Student: The target is a circadian clock KaiB family protein from a Calditrichota bacterium: MDNQKQIKYHFTLYILGLSVNSQNSLYNLKQMCELYLKDDYLMEIVDVLENPELAETEKILATPTLVIHKPGPVKRLVGDLGNWDRLIELLGIDI

The starting nanobody, numbered sequentially along its chain, is: DVQLVESGGGVVQPGGSLRLSCVASGYISSTNQMGWYRQAPGKEREKVAHIYSAILPEYADSAKGRFTISRDESKNTVYLQMNSLRPEDTAAYYCRAISSEGLLAYWGQGTLVTVSS

Co-folded model of the target and the binder:
């Protein structure tokens, strides 16, 4: 309708190149977004090999790590994001 | 405030190619999402392609193997190279961007693509 809309979900996925766990986390996150979030999210993807200073600033100690900025408060989930129940809970999705 | 302007649409025969461009004015960071949607007459708007960073494009099934999204971060521009066009690709194509500043999604006015013999 109008030319702008407030986005409800905002998260950043920190990965390490194309490692198996990084690929799994990307797949799982994209699938969850398609099923539950449609277009109402901003997903940012940071490869720590390309941006080590961003990972250091955010104190990323393991990859993959998902940092959920919105909805608040800020939450973090380490691993390949295969536990969708936990991800849904942290994102505050009503099921 | 962000404004998106699409260009590159037109009329082509089946099997032809078009390259769409979308220029953003205002703040859009290199990690902020940009992409293309399309809407055919009488249908809902659908995703075509997105780019999350320079190395992570994503495509709808209907676009895989035929369309390529790319981004020129220095010019705040995203492109959609559309090859092997089919009549079912006929639609208005819209650029969408999400700015992490304010967490707002923006839409362009659209550019028309018509594929007919």
């Amino acid at each position: 309708m109008d030319n702008q809309k407030q986005i409800k979900y905002h998260f950043t996925l920190y990965i390490l190149g194309l490692s198996v766990n990084s690929q799994n986390s990307l797949y799982n996150l994209k699938q969850m977004c398609e099923l539950y979030l449609k277009d109402d999210y901003l997903m940012e993807i940071v490869d720590v090999l390309e941006n080590p200073e961003l990972a250091e600033t955010e104190k990323i100690l393991a990859t993959p790590t998902l940092v959920i900025h919105k909805p608040g408060p800020v939450k973090r989930l380490v691993g390949d994001l295969g536990n969708w129940d936990r991800l849904i809970e942290l994102l505050g999705i009503d099921i | 405030d962000v404004q998106l302007v699409e260009s590159g649409g037109g009329v082509v025969q089946p099997g032809g190619s078009l390259r769409l461009s979308c220029v953003a004015s205002g703040y859009i960071s290199s990690t902020n999402q940009m992409g293309w949607y399309r809407q055919a007459p009488g249908k809902e708007r659908e995703k075509v392609a997105h780019i999350y960073s320079a190395i992570l494009p994503e495509y709808a099934d209907s676009a895989k193997g035929r369309f390529t999204i790319s981004r020129d971060e220095s010019k705040n521009t995203v492109y959609l190279q559309m090859n092997s066009l089919r009549p079912e690709d006929t639609a208005a194509y819209y650029c969408r961007a999400i700015s992490s500043e304010g967490l707002l999604a923006y839409w362009g006015q659209g550019t028309l693509v018509t594929v007919s013999s």

Tutor: Every structure here is a model, and every verdict on binding is a prediction drawn from the modelled interface rather than a measurement.

Student: What happens if the binder takes three swaps, threonine 31 to methionine, leucine 103 to tryptophan and tyrosine 106 to asparagine?

Tutor: The predicted effect is negative, and the mutant has no reliable docked structure. In the starting design, which remains the incumbent, Thr31 in CDR1 hydrogen-bonds to the target's Glu44, and Tyr106 in CDR3 rests against its Gln4. Leu103 nestles among the target's Ile7, His10, Leu42 and Lys70, where tryptophan may be too bulky.

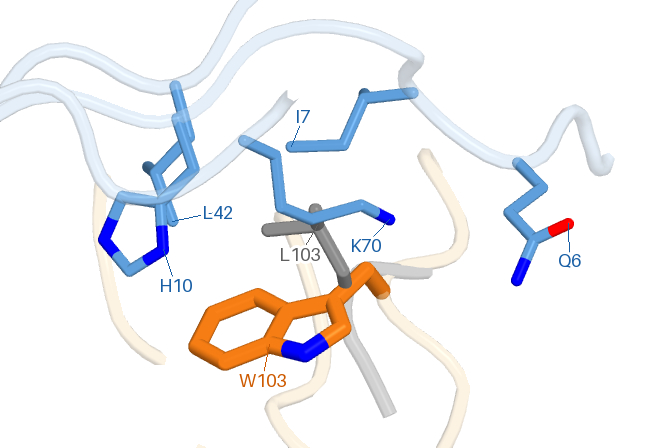
Leucine 103 to tryptophan near the target's Ile7, His10 and Leu42, with the old side chain gray, the new one orange and target residues blue. Here and below, any dashes link polar atoms that lie close in one sampled model; the description keeps to bonds found in a majority of the models.

Student: What about tyrosine 52 to threonine with serine 100 to methionine?

Tutor: Strongly negative in the prediction, with no trustworthy placement. Tyr52 in CDR2 lies against the target's Met43 and Ile45, while Ser100 only grazes the surface. Threonine probably cannot cover that hydrophobic patch as a ring does, though the swaps are not separated.

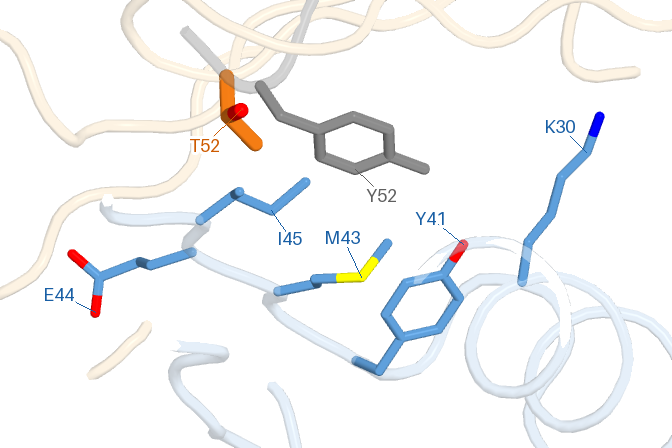
Tyrosine 52 to threonine, with the target's Tyr41, Met43 and Ile45.

Student: And threonine 31 to lysine with alanine 105 to tyrosine?

Tutor: The predicted effect is heavily negative, and the docking is uncertain. Lysine might seem to suit the target's Glu44, but no model supports that pairing. Ala105 bonds backbone to backbone with the target's Lys5 and touches its Ile7, perhaps leaving little room for a ring.

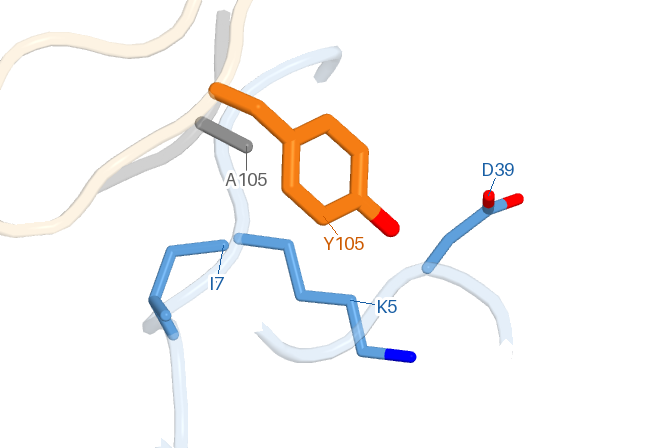
Alanine 105 to tyrosine beside the target's Lys5 and Ile7.

Student: Next is tyrosine 52 to serine, arginine 96 to phenylalanine, leucine 104 to phenylalanine and alanine 105 to glycine.

Tutor: These have a large negative predicted effect, leaving no dependable complex. The Tyr52 ring goes, and phenylalanine cannot replace the hydrogen bond from Arg96, in CDR3, to the target's Asp39 backbone. The contacts of Leu104 and Ala105 with the target's Gln6 and Ile7 are also at stake, so blame cannot be assigned.

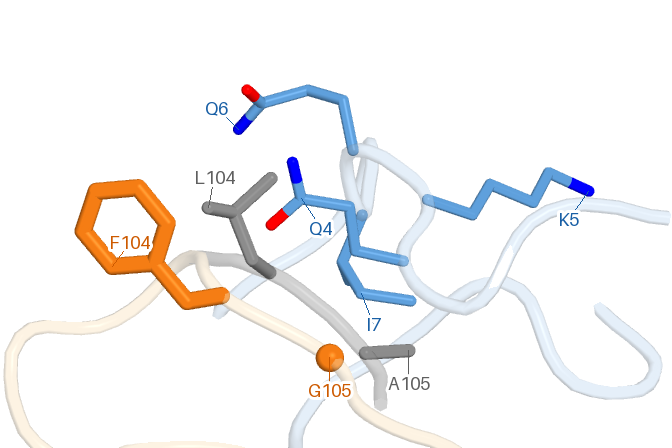
Leucine 104 to phenylalanine and alanine 105 to glycine, laid onto the earlier pose beside the target's Gln4 through Ile7.

Student: How about glutamate 58 to aspartate, leucine 103 to valine and arginine in place of leucine, that is, leucine 104 to arginine?

Tutor: The predicted effect is positive, and all three enter the incumbent. In CDR2, Glu58 merely touches the target's Lys30, whereas Asp58 forms a salt bridge with it. Val103 preserves leucine's contacts. Arg104 adds hydrogen bonds to the target's Gln6 and Gln4 backbone, which leucine's side chain cannot make. These polar gains plausibly outweigh the binder's lost backbone bond between Trp107 and the target's Asn3.

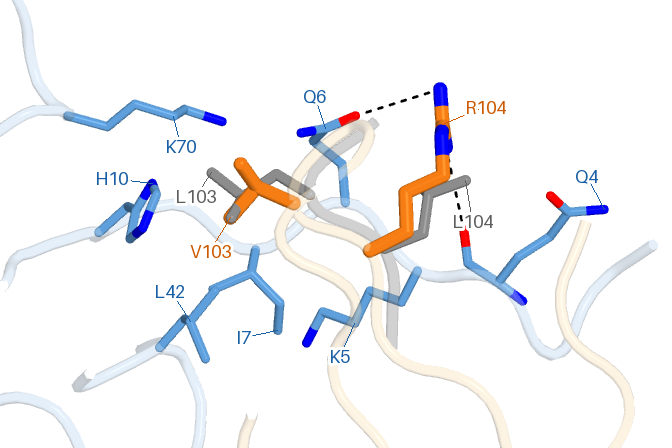
Leucine 103 to valine and leucine 104 to arginine, with the target's Gln4, Gln6, Ile7 and His10.

Student: From there, what of asparagine 32 to tyrosine, isoleucine 55 to arginine, leucine 56 to tyrosine and valine 103 to proline?

Tutor: The predicted effect is neutral, so the incumbent stays. Arg55 gains a salt bridge to the target's Glu50, and Tyr56 reaches its Ile15, Leu26 and Ile45. However, Tyr32 gives up a hydrogen bond to the target's Glu44, and Pro103, lacking a backbone NH, loses one to its Gln6. Gains and losses seem to cancel.

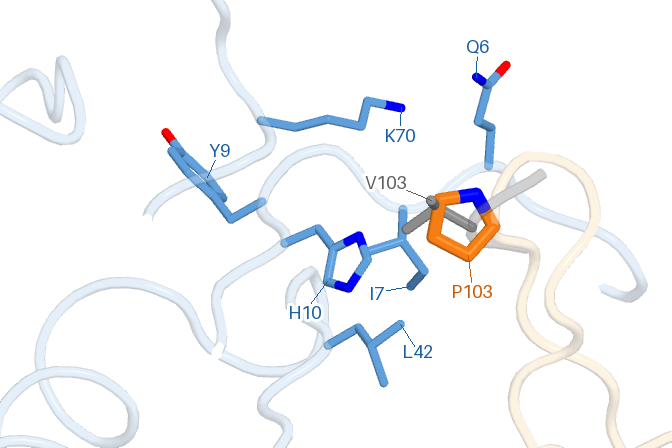
Valine 103 to proline among the target's Gln6, Ile7 and Leu42.

Student: Suppose we take leucine 56 to phenylalanine and serine 100 to alanine.

Tutor: That comes out negative in the prediction. Leu56 has no lasting contact, while Phe56 meets the target's Ile15, Leu26 and Ile45. Position 100 remains marginal either way. The contacts do not explain the decline.

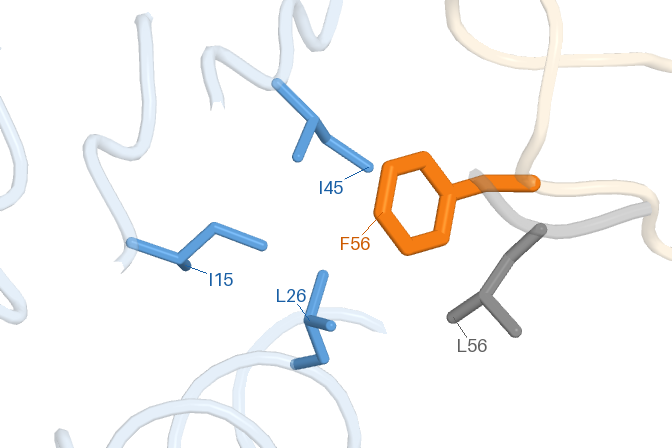
Leucine 56 to phenylalanine, with the target's Ile15, Leu26 and Ile45.

Student: And serine 100 to alanine with glycine 102 to arginine?

Tutor: Here the predicted effect is sharply negative. Ala100 settles against the target's Glu44, but Arg102 loses glycine's backbone bond to its Gln6. The neighbouring Val103 and Arg104 also let go of the target's Leu42 and some contact with its Gln4, suggesting that CDR3 shifts.

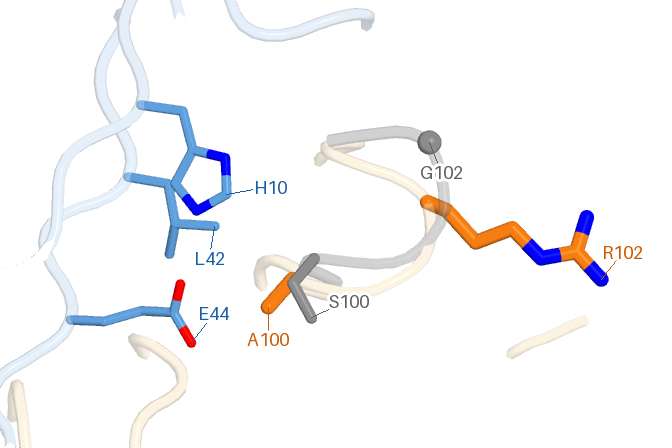
Serine 100 to alanine and glycine 102 to arginine, with the target's His10, Leu42 and Glu44.

Student: What about alanine 54 to serine, leucine 56 to phenylalanine and glycine 102 to arginine?

Tutor: Their predicted effect is negative. Ser54 stays off the target, and Phe56 reaches its Leu26, Lys30 and Ile45. Arg102 retains the backbone bond this time, yet Val103 and Arg104 lose the same packing as before, which may offset the ring's gain.

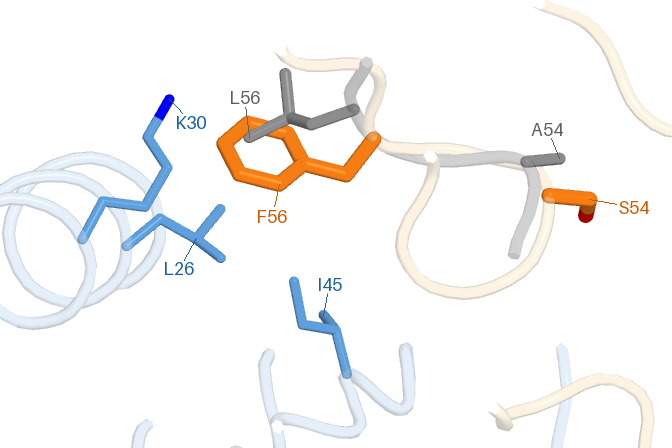
Leucine 56 to phenylalanine and alanine 54 to serine, with the target's Leu26, Lys30 and Ile45.

Student: Consider threonine 31 to arginine, asparagine 32 to tryptophan, isoleucine 98 to serine and alanine 105 to aspartate.

Tutor: The prediction is strongly negative, with no credible binding arrangement. Both CDR1 residues that hydrogen-bond to the target's Glu44 are replaced. Ile98 and Ala105 both touch the target's Ile7, and polar or charged substitutes probably suit that greasy neighbour poorly.

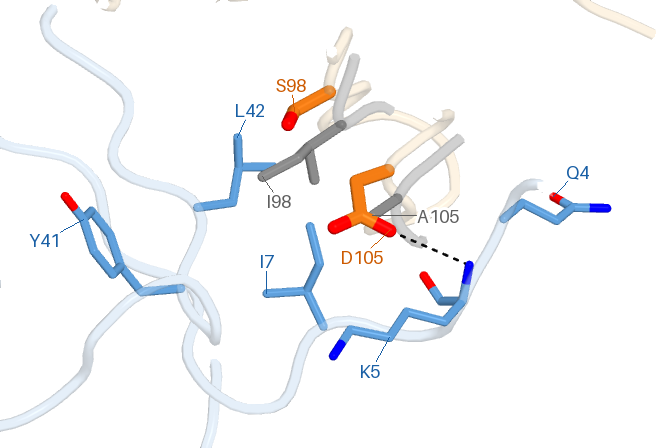
Alanine 105 to aspartate and isoleucine 98 to serine, near the target's Lys5, Ile7 and Leu42.

Student: How do glutamine 33 to lysine, aspartate 58 to valine, serine 100 to glycine and valine 103 to threonine fare?

Tutor: The predicted effect is very negative, and the binder's position is unresolved. Gln33 and Ser100 contribute little contact. Valine cannot keep Asp58's salt bridge to the target's Lys30, and Thr103 brings a hydroxyl to a largely hydrophobic site. Either could matter.

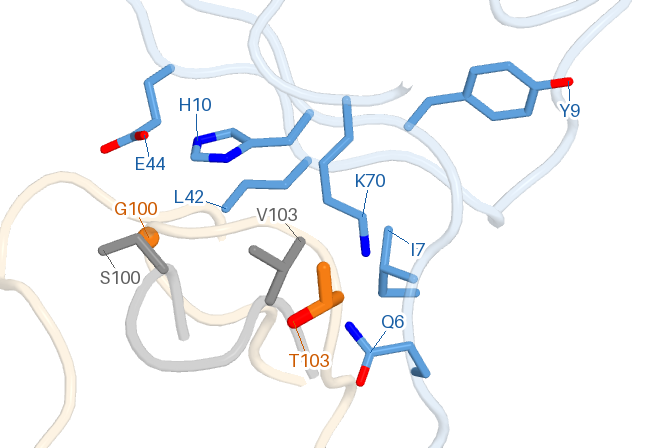
Valine 103 to threonine and serine 100 to glycine, laid onto the earlier pose near the target's Ile7, His10 and Leu42.

Student: What do leucine 56 to phenylalanine, proline 57 to isoleucine and glycine 102 to arginine do?

Tutor: The predicted effect is about nil, so none is kept. Phe56 spans the target's Leu26, Lys30, Met43 and Ile45, and the binder's Gln33 bonds to the Met43 backbone. Ile57 stays clear, and Arg102 holds its backbone bond. Perhaps balancing the gains, Thr31 and Asn32 release the target's Glu44.

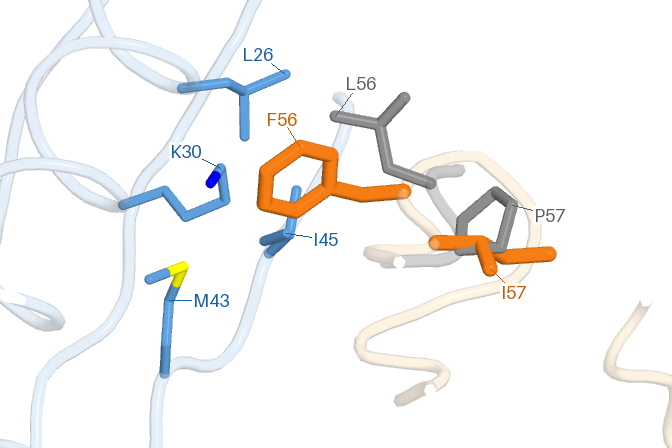
Leucine 56 to phenylalanine and proline 57 to isoleucine, with the target's Leu26, Lys30, Met43 and Ile45.

Student: And glutamine 33 to lysine with tyrosine 52 to asparagine?

Tutor: A large negative effect is predicted, without a convincing complex. The incumbent's Tyr52 hydrogen-bonds to the target's Tyr41 besides covering its Met43 and Ile45. Asparagine is probably too short and polar for both jobs, although Lys33 may share the blame.

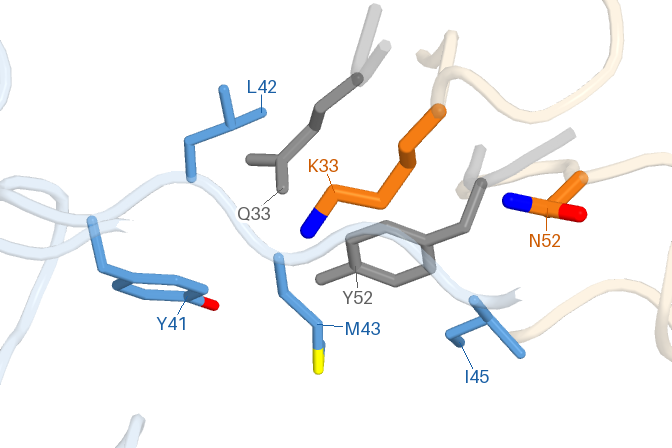
Tyrosine 52 to asparagine and glutamine 33 to lysine, beside the target's Tyr41, Leu42, Met43 and Ile45.

Student: What about tyrosine 52 to asparagine, arginine 96 to lysine, arginine 104 to glutamate and alanine 105 to serine?

Tutor: The predicted effect is steeply negative, and no pose can be trusted. Beyond the missing ring, Lys96 may not reproduce arginine's bond to the target's Asp39. Glu104 cannot donate side-chain hydrogen bonds to the target's Gln4 backbone, and Ser105 puts a hydroxyl beside its Ile7.

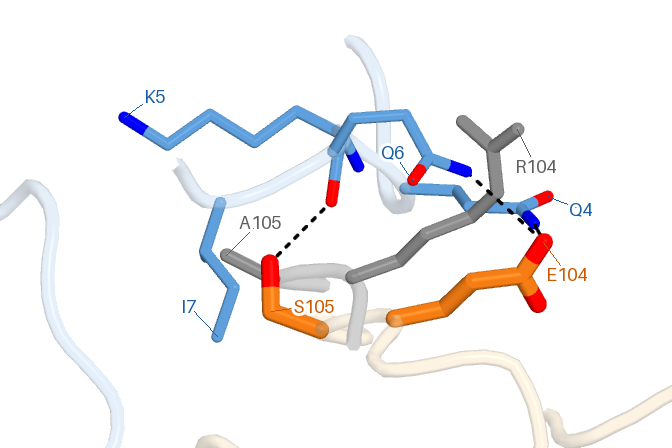
Arginine 104 to glutamate and alanine 105 to serine along the target's Gln4 through Ile7.

Student: Now arginine 96 to threonine with tyrosine 106 to valine?

Tutor: Strongly negative, by the prediction, and the docking is again doubtful. Both side chains shrink, so Thr96 probably falls short of the target's Asp39, and Val106 offers less surface to its Gln4.

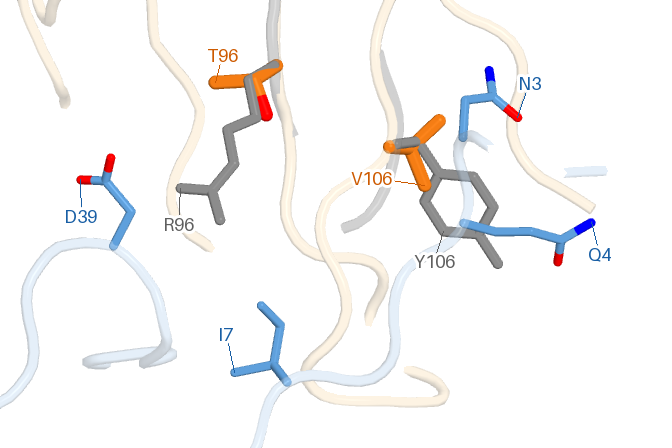
Tyrosine 106 to valine and arginine 96 to threonine, laid onto the earlier pose with the target's Gln4 and Asp39.

Student: Take threonine 31 to serine, leucine 56 to phenylalanine, valine 103 to leucine and arginine 104 to tyrosine.

Tutor: Together their predicted effect is negative. Ser31 still bonds to the target's Glu44, but Phe56 reaches only its Ile45. Leu103 loses the backbone bond to the target's Gln6, and Tyr104 leans on its Gln4 and Gln6 without arginine's hydrogen bonds. Shape alone seems insufficient there.

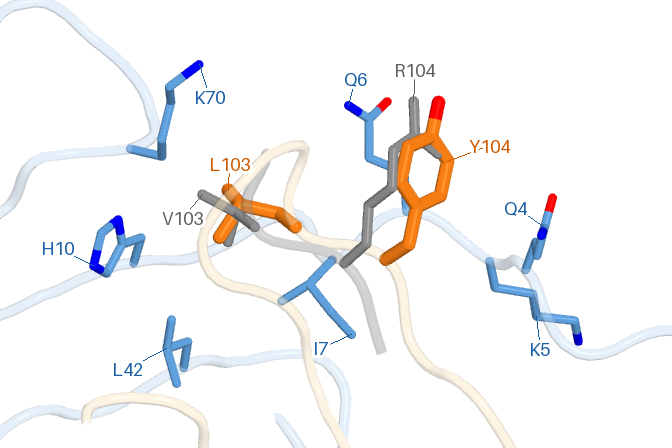
Valine 103 to leucine and arginine 104 to tyrosine, with the target's Gln4, Gln6 and Ile7.

Student: What about just leucine 56 to phenylalanine and proline 57 to isoleucine?

Tutor: The predicted effect is positive, making this the incumbent. Phe56 covers the target's Leu26, Lys30, Met43 and Ile45, while the binder's Gln33 bonds to the target's Tyr41 and Met43 backbone. Ile57 makes no lasting contact, so removing proline may instead help the loop seat the ring. This pair was neutral with Arg102 added, so that swap carries a cost in this setting.

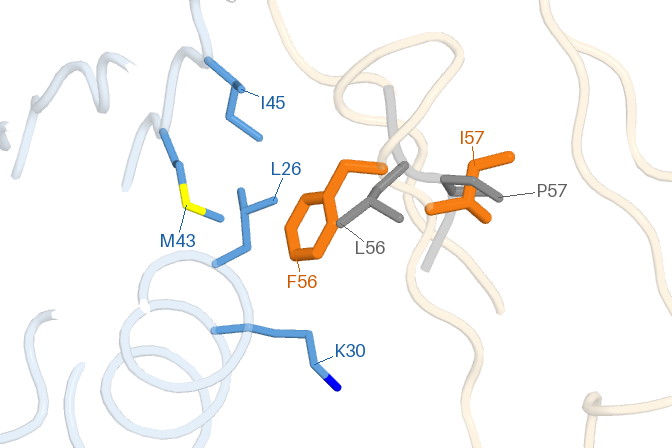
Leucine 56 to phenylalanine and proline 57 to isoleucine, with the target's Leu26, Lys30, Met43 and Ile45.

Student: And asparagine 32 to aspartate, serine 99 to isoleucine, serine 100 to alanine and glycine 102 to arginine?

Tutor: Positive is the predicted effect, and the incumbent takes all four. Asp32 and Ile99 sit away from the target, Ala100 skims it, and Arg102 keeps the backbone bond to its Gln6. CDR1 releases the target's Glu44, but Arg104 gains a bond to its Gln4 and Trp107 regains the one to its Asn3. The contacts only partly explain this. Since Ala100 with Arg102 fared badly earlier, context appears to matter.

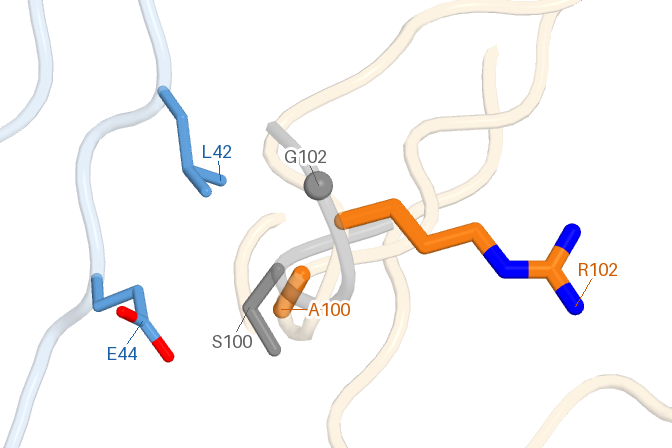
Serine 100 to alanine and glycine 102 to arginine, with the target's Leu42 and Glu44.

Student: How about phenylalanine 56 to aspartate, aspartate 58 to alanine, arginine 102 to aspartate and tyrosine 106 to leucine?

Tutor: The predicted effect is strongly negative. Asp56 retains only the target's Ile45, and Ala58 forfeits the salt bridge to its Lys30, apparently uncompensated by removing a like charge near its Glu34. Asp102 and Leu106 keep their contacts, but Val103 and Arg104 lose hydrogen bonds to the target's Gln6.

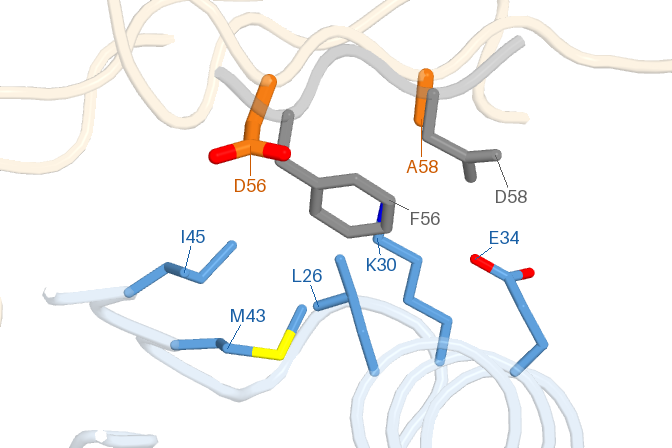
Phenylalanine 56 to aspartate and aspartate 58 to alanine, near the target's Leu26, Lys30, Glu34 and Ile45.

Student: Which design comes out best overall?

Tutor: The incumbent, carrying Asp32, Phe56, Ile57, Asp58, Ile99, Ala100, Arg102, Val103 and Arg104. It is predicted to bind far better than the start, with a confidently modelled interface: DVQLVESGGGVVQPGGSLRLSCVASGYISSTDQMGWYRQAPGKEREKVAHIYSAIFIDYADSAKGRFTISRDESKNTVYLQMNSLRPEDTAAYYCRAIIAERVRAYWGQGTLVTVSS

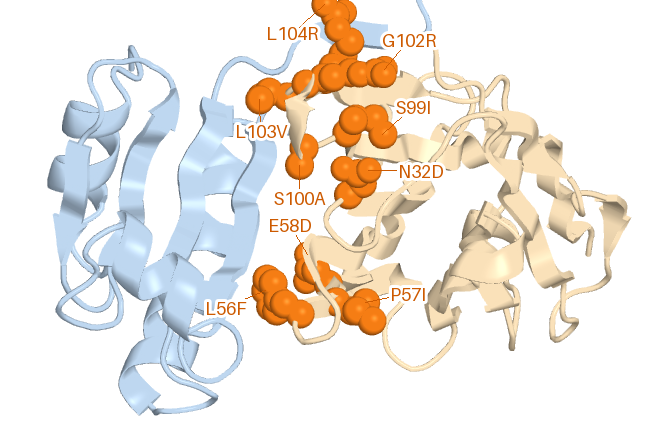
The whole final complex, with the target pale blue, the binder pale orange and side chains that differ from the start as orange spheres.

Student: So what does this target want from a binder?

Tutor: The predictions favor a binder whose residues 102 to 107 hydrogen-bond through their backbone along the target's Asn3 to Ile7. That stretch suits a compact hydrophobic residue at 103, arginine at 104 for the target's glutamines, alanine at 105 and tyrosine at 106. Nearby, Ile98 covers the target's Ile7 and Leu42, and Arg96 reaches its Asp39.

In CDR2, they favor Tyr52 over the target's Met43 and Ile45, Phe56 with Ile57 beside it for the target's Leu26 and Ile45, and Asp58 opposite its Lys30. The binder's Gln33 adds a bond to the target's backbone, while CDR1's bonds to its Glu44 appear dispensable.

They disfavor small polar residues at 52, replacing Arg96 or Ala105, and losing the charges at 58 and 104. All these swaps come in groups, so single-position lessons remain inferences.